# Fitting a nanobody to a Streptomyces SPOR domain-containing protein

How does a binder cover a surface where greasy and aromatic side chains lie among charged and polar ones? It has to shield the former from water without leaving the latter short of partners. That is the problem at this site on a SPOR domain-containing protein from Streptomyces.

Target sequence: MSTLTAQMSSDGGPWRLYVVLYGESEWPTARFASGPVPTGADRREALAALGYEVVPGAEWAWIEDSQKPDDDSTPVVLIAAVDVREQEEVTA

Starting nanobody: QWQLVESGGGLVQAGGSLRLSCTASGFTVRTKNMAWYRQTAGNEREWVAFIDILNNPPYAKSVKGRFTISRDNAKNTVYLQMNSLKPEDTAVYYCATDYWDFETGEATLYWGQGTPVTVSS

All structures and binding effects here, however believable, are computed rather than measured. Numbering is sequential along each chain, with no antibody scheme. Each design mutates the current lead, initially the starting nanobody.

## The binder's CDR1 and CDR3 loops

Q: Any binding penalty from R30S, T31R and A107G?

A: None is predicted, and no bonus either, so the current lead stays. In CDR1, Arg31 replaces threonine's hydrogen bond to target Asp65 with a salt bridge, while Ser30 gives up a faint contact with target Ile63 and Glu64. CDR3 position 107 has no lasting contact either way. A new salt bridge need not bring a net gain.

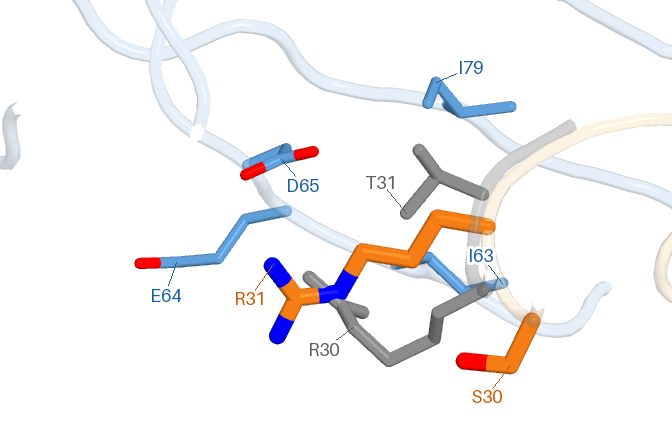
T31R and R30S near target Ile63, Glu64 and Asp65, with old side chains gray, new ones orange and target residues blue. Only one of the repeated predictions is pictured each time, with dashes for its possible hydrogen bonds; a bond that most other predictions lack is treated as absent in the text.

Q: Does the T104K, T108R variant lose affinity for the target?

A: No, it gains predicted affinity and becomes the current lead. Neither CDR3 position holds a contact before or after, so direct contacts do not explain the gain, though added positive charge may suit the site's acidic residues. Elsewhere, binder Asn33, Ala35 and Tyr37 settle against target Tyr22 as binder Pro58 leaves it.

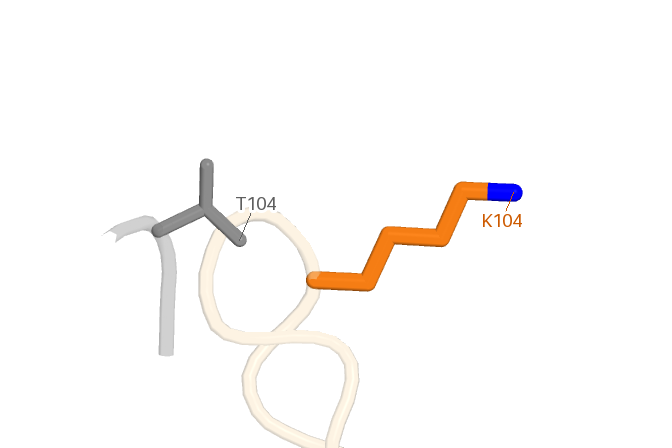
T104K, with the old binder laid onto the new pose and no target residue close enough to draw.

Q: Do N33A, E106I and A107G impair binding to the target?

A: No, modelled binding is left about the same, and the mutations are not kept. Ala33 in CDR1 loses hydrogen bonds to target Gln7 and Tyr22. In a shifted pose, CDR3's Ile106 meets target Glu26, and its Gly107 bonds backbone to backbone with target Trp27. Gains and losses may cancel.

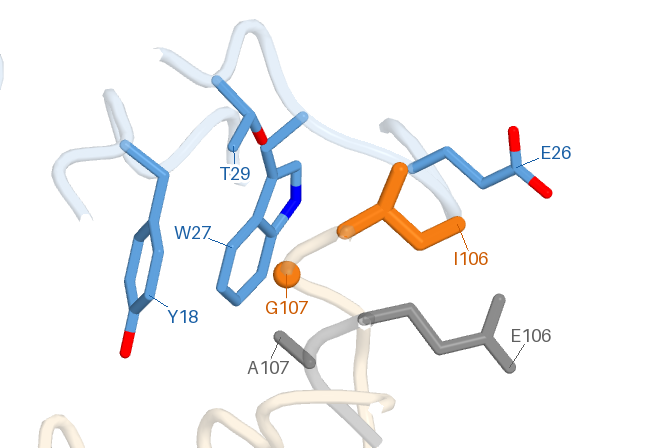
A107G and E106I beside target Glu26, Trp27 and Thr29.

## CDR1 and CDR2 on the target's strands

Q: Tighter or looser binding after G26K, M34G and L54Y?

A: Looser, by prediction, so the current lead stands. Leu54 in CDR2 normally rests on target Ala81 and Val82, while CDR1's Gly26 and Met34 only graze the target. The variant has no reliable pose, so contacts cannot explain the loss. Crowding by tyrosine or a fold loosened by glycine are possibilities.

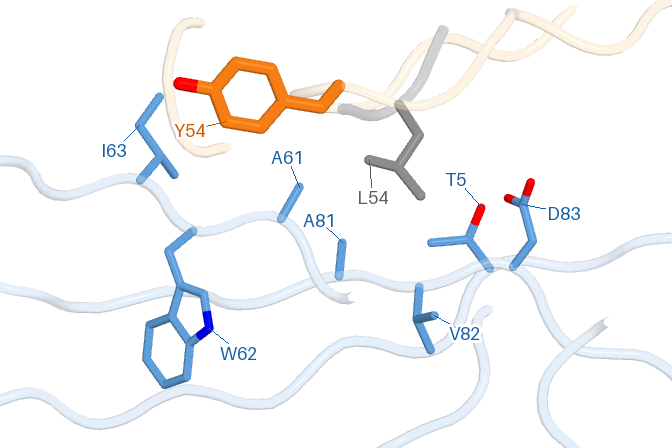
L54Y among target Thr5, Ala81, Val82 and Asp83.

Q: Any binding penalty from T31K and N33W?

A: Yes, a large predicted penalty, and both are dropped. In the current lead, Thr31 hydrogen-bonds to target Asp65, and Asn33 to target Gln7 and Tyr22. The variant cannot be placed with confidence. Since an earlier design tolerates arginine at binder position 31, the bulky tryptophan is the likelier cause.

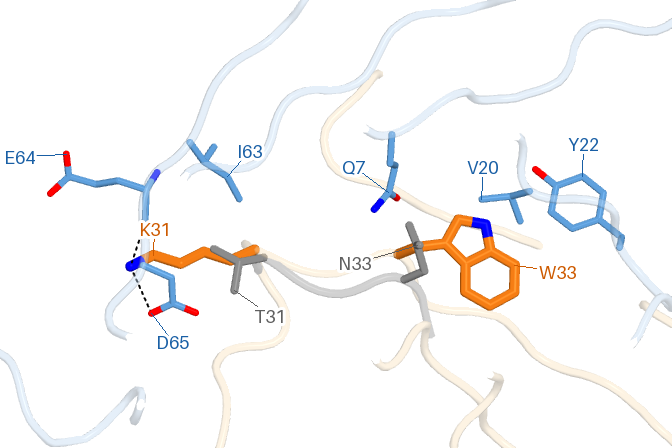
T31K and N33W near target Gln7, Tyr22 and Asp65.

Q: Does the N33P, D52Y variant lose affinity for the target?

A: Yes, much predicted affinity is lost, and the design is set aside. No dependable pose emerges. Proline removes binder Asn33's amide and backbone NH, while tyrosine replaces CDR2's small Asp52, which hydrogen-bonds to target Thr5. Either could spoil a close fit.

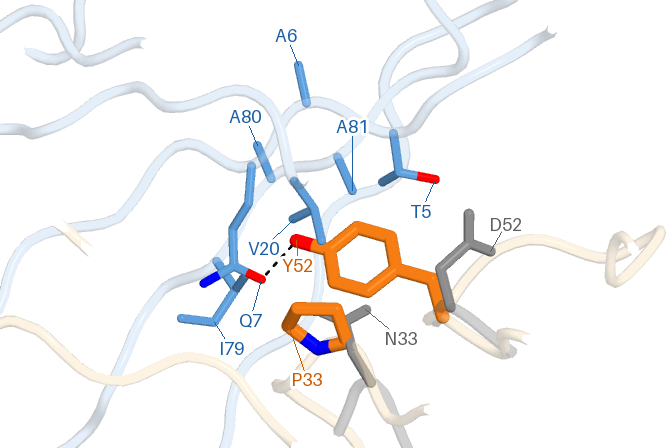
D52Y and N33P near target Thr5, Gln7 and Val20.

Q: Do D52T, N56R and A107G impair binding to the target?

A: No, they improve computed binding, and this design becomes the current lead. In CDR2, Thr52 keeps the hydrogen bond to target Thr5, and Arg56 turns a hydrogen bond with target Asp83 into a salt bridge. In CDR3, Gly107 trades packing against target Trp27 for a backbone hydrogen bond with target Ser25. Charge pairing and backbone freedom may both help, but neither is isolated.

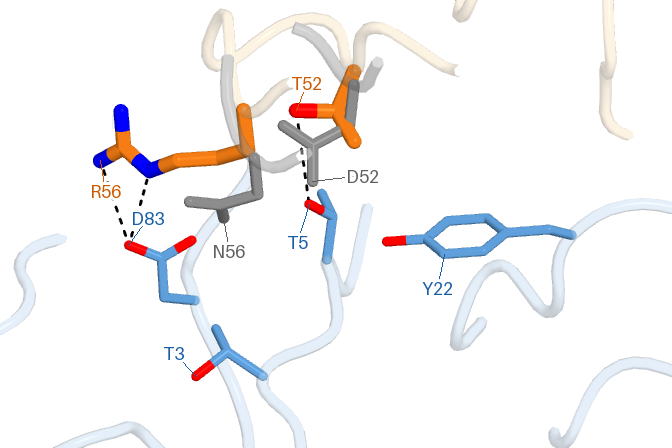
D52T and N56R beside target Thr5 and Asp83.

## The patches around target Asp65 and Arg16

Q: Tighter or looser binding after T28R, R30S and F102P?

A: Looser in the model, so none is kept. The pose shifts, and CDR1's Arg28 gains a salt bridge to target Asp65 and a hydrogen bond to target Pro69's backbone. However, binder Ser30 loses most of arginine's packing, and CDR3's Pro102 abandons target Ser9, Ser10, Asp11 and Arg16, which phenylalanine covers. The lost packing may outweigh the new bonds.

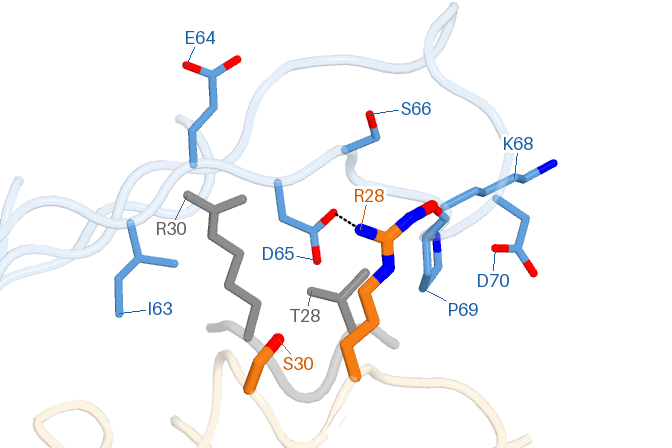
T28R and R30S near target Ile63, Asp65 and Pro69.

Q: Any binding penalty from T31R and F102P?

A: Yes, a heavy one is predicted, and the current lead stays. Binder Arg31 forms a salt bridge with target Asp65 but loses threonine's contact with target Val77. Binder Pro102 again has no stable partner, and the shifted pose brings binder Glu106 near the like-charged target Glu26. Two losses sharing F102P cast suspicion on the proline without isolating it.

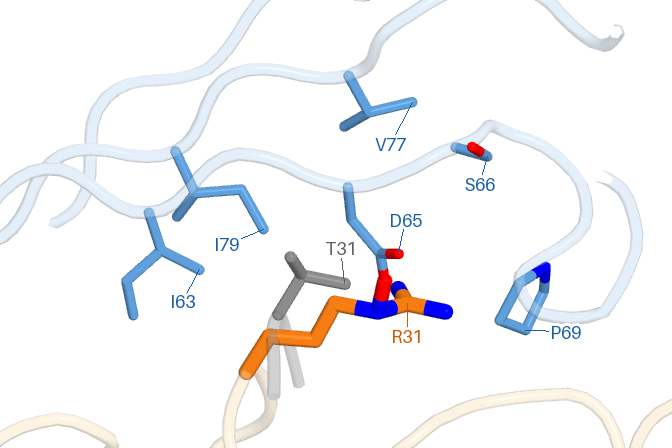
T31R among target Asp65, Val77 and Ile79.

Q: Does the T28R, F102H, L109Q variant lose affinity for the target?

A: No, predicted affinity is roughly preserved, and the current lead is unchanged. Binder Arg28 again pairs with target Asp65, and CDR3 position 109 still only brushes the target. Binder His102 keeps phenylalanine's contacts and adds a hydrogen bond to target Ser9, suggesting that either flat ring can cover this patch.

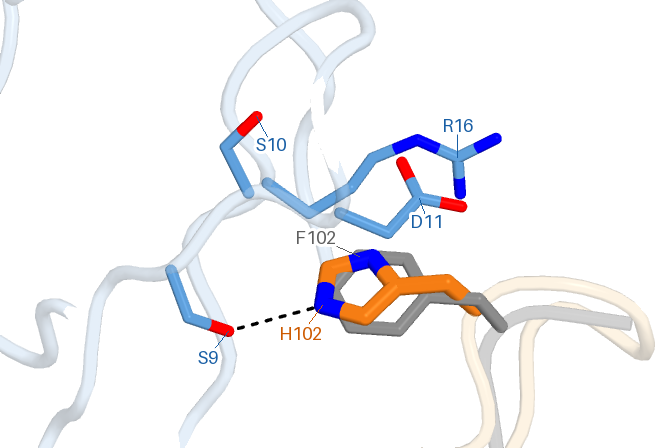
F102H against target Ser9, Ser10, Asp11 and Arg16.

## CDR3 and CDR2 around the target's aromatic residues

Q: Does E106I impair binding to the target?

A: No, it improves predicted binding and joins the current lead. In CDR3, Glu106 lies against target Ser25, whereas Ile106 lies against target Glu26 and Thr29. Replacing an acid with a nonpolar side chain plausibly relieves repulsion and improves packing. The pose also shifts, restoring binder Thr31's hydrogen bond to target Asp65. Here a single mutation earns the credit.

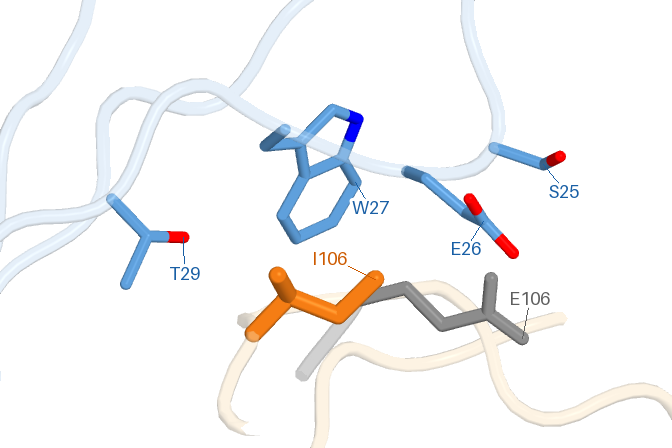
E106I beside target Ser25, Glu26 and Thr29.

Q: Tighter or looser binding after P57L and Y99G?

A: Tighter, as computed, and both are carried forward. Their own contacts do not explain it: CDR2 position 57 has no lasting partner, and CDR3 position 99 just skims target Tyr18, before and after. Binder Phe102 gains packing with target Arg16, and binder Lys104 with target Glu26, so CDR3 may settle more comfortably.

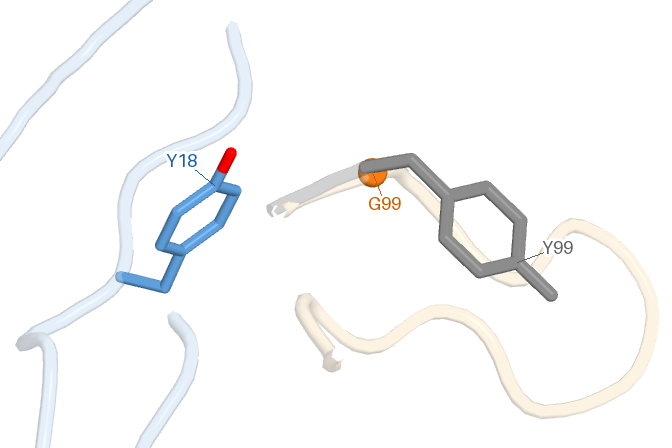
Y99G near target Tyr18.

Q: Any binding penalty from P58L and L109Y?

A: Yes, a large penalty is expected, so both are discarded. Leu58 in CDR2 still touches target Tyr22. Tyr109 in CDR3 keeps its backbone bond to target Ser25 but no longer packs against it. Binder Lys104 and Ile106 also lose packing, with target Glu26 and Thr29 respectively. The larger ring may nudge CDR3 away, or CDR2 may need proline's rigidity.

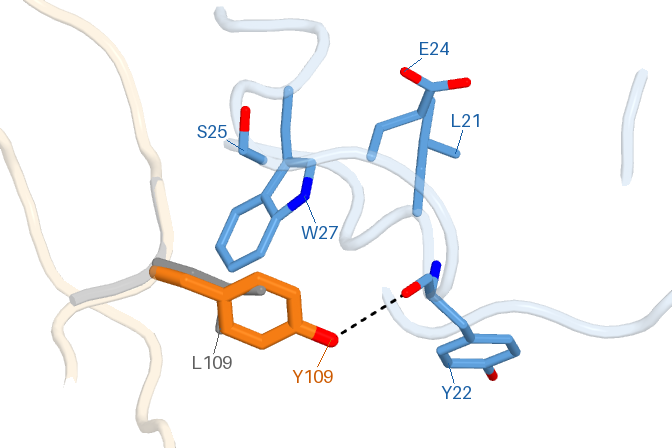
L109Y near target Glu24, Ser25 and Trp27.

Q: Does the F50W, I53M, G107W variant lose affinity for the target?

A: Yes, modelled affinity falls sharply, and the current lead remains. In CDR2, Trp50 swaps target Val20 for target Trp27, and Met53 adds target Gln7. Trp107 in CDR3 keeps its backbone bonds and adds packing with target Arg16, Tyr18 and Trp27. Yet binder Thr28 and Thr31 lose their hydrogen bonds to target Asp65, suggesting that local bulk disturbs the fit elsewhere.

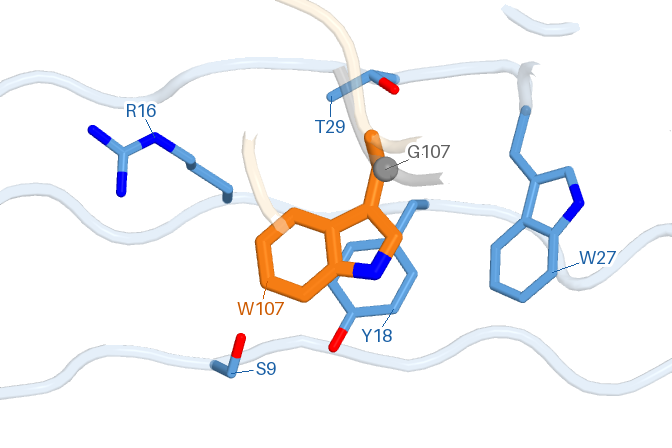
G107W among target Arg16, Tyr18, Trp27 and Thr29.

Q: Do D98L, K104D and L109I impair binding to the target?

A: Yes, predicted binding is badly impaired, and these CDR3 mutations are dropped. Leu98 cannot make aspartate's hydrogen bonds to target Gln7 and Tyr18. Asp104 reverses a charge and loses the salt bridge to target Glu26. Ile109, branched nearer the backbone, loses the backbone bond to target Ser25 and packing with target Trp27. Each could contribute.

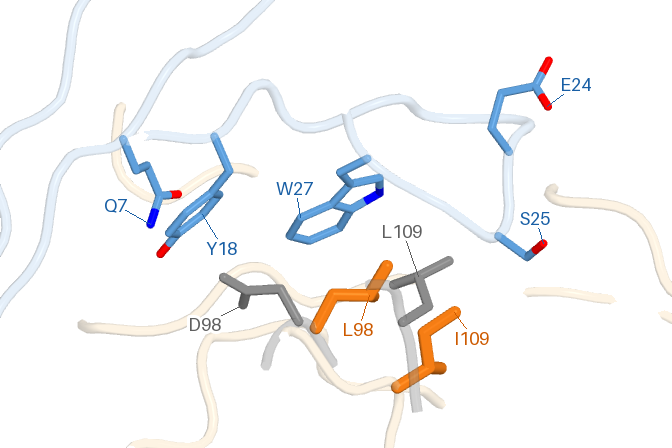
D98L and L109I near target Gln7, Tyr18, Ser25 and Trp27.

Q: Tighter or looser binding after I106D?

A: Far looser, by prediction, so isoleucine stays. Binder Asp106 finds a salt bridge with target Arg31 but gives up packing with target Glu26 and Thr29, and binder Asp98 loses its hydrogen bond to target Gln7. Both acids fare worse than isoleucine here, suggesting that nonpolar packing suits this spot better than negative charge.

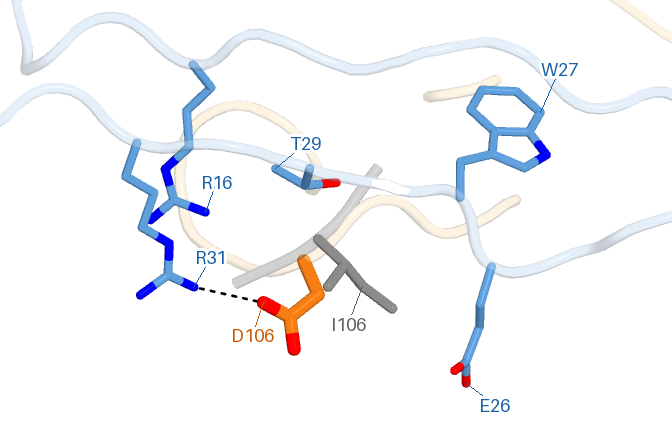
I106D near target Glu26, Thr29 and Arg31.

## The whole interface

The best design carries D52T, N56R, P57L, Y99G, T104K, E106I, A107G and T108R. It is predicted to bind far better than the start, with a confidently modelled interface.

Final sequence: QWQLVESGGGLVQAGGSLRLSCTASGFTVRTKNMAWYRQTAGNEREWVAFITILNRLPYAKSVKGRFTISRDNAKNTVYLQMNSLKPEDTAVYYCATDGWDFEKGIGRLYWGQGTPVTVSS

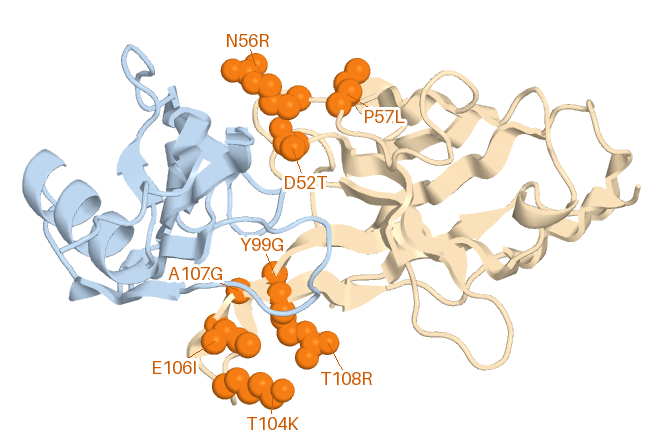
The final complex, with the target pale blue, the binder pale orange and side chains that differ from the start as orange spheres.

The predictions favor a CDR3 whose backbone hydrogen-bonds to target Ser25, Trp27, Thr29 and Arg31, with a small Gly107 and a leucine at 109. They favor nonpolar Ile106 between positive Lys104 and Arg108, both of which pair with target Glu26. Binder Asp98 supplies hydrogen bonds to target Gln7 and Tyr18, and rings at binder positions 100 and 102 cover target Arg16.

Elsewhere, the favored binder has small polar Thr28 and Thr31 facing target Asp65, Asn33 facing target Gln7, and positive Arg56 facing target Asp83. Its Trp47, Phe50, Ile53, Leu54 and Pro58 provide hydrophobic packing.

The clearest thing to avoid is an acid at binder position 106. With less certainty, because the mutations come in groups, the predictions also disfavor proline at 33 or 102, larger aromatics at 33, 50, 52, 54, 107 or 109, and removing the binder's polar pairings at 98 and 104.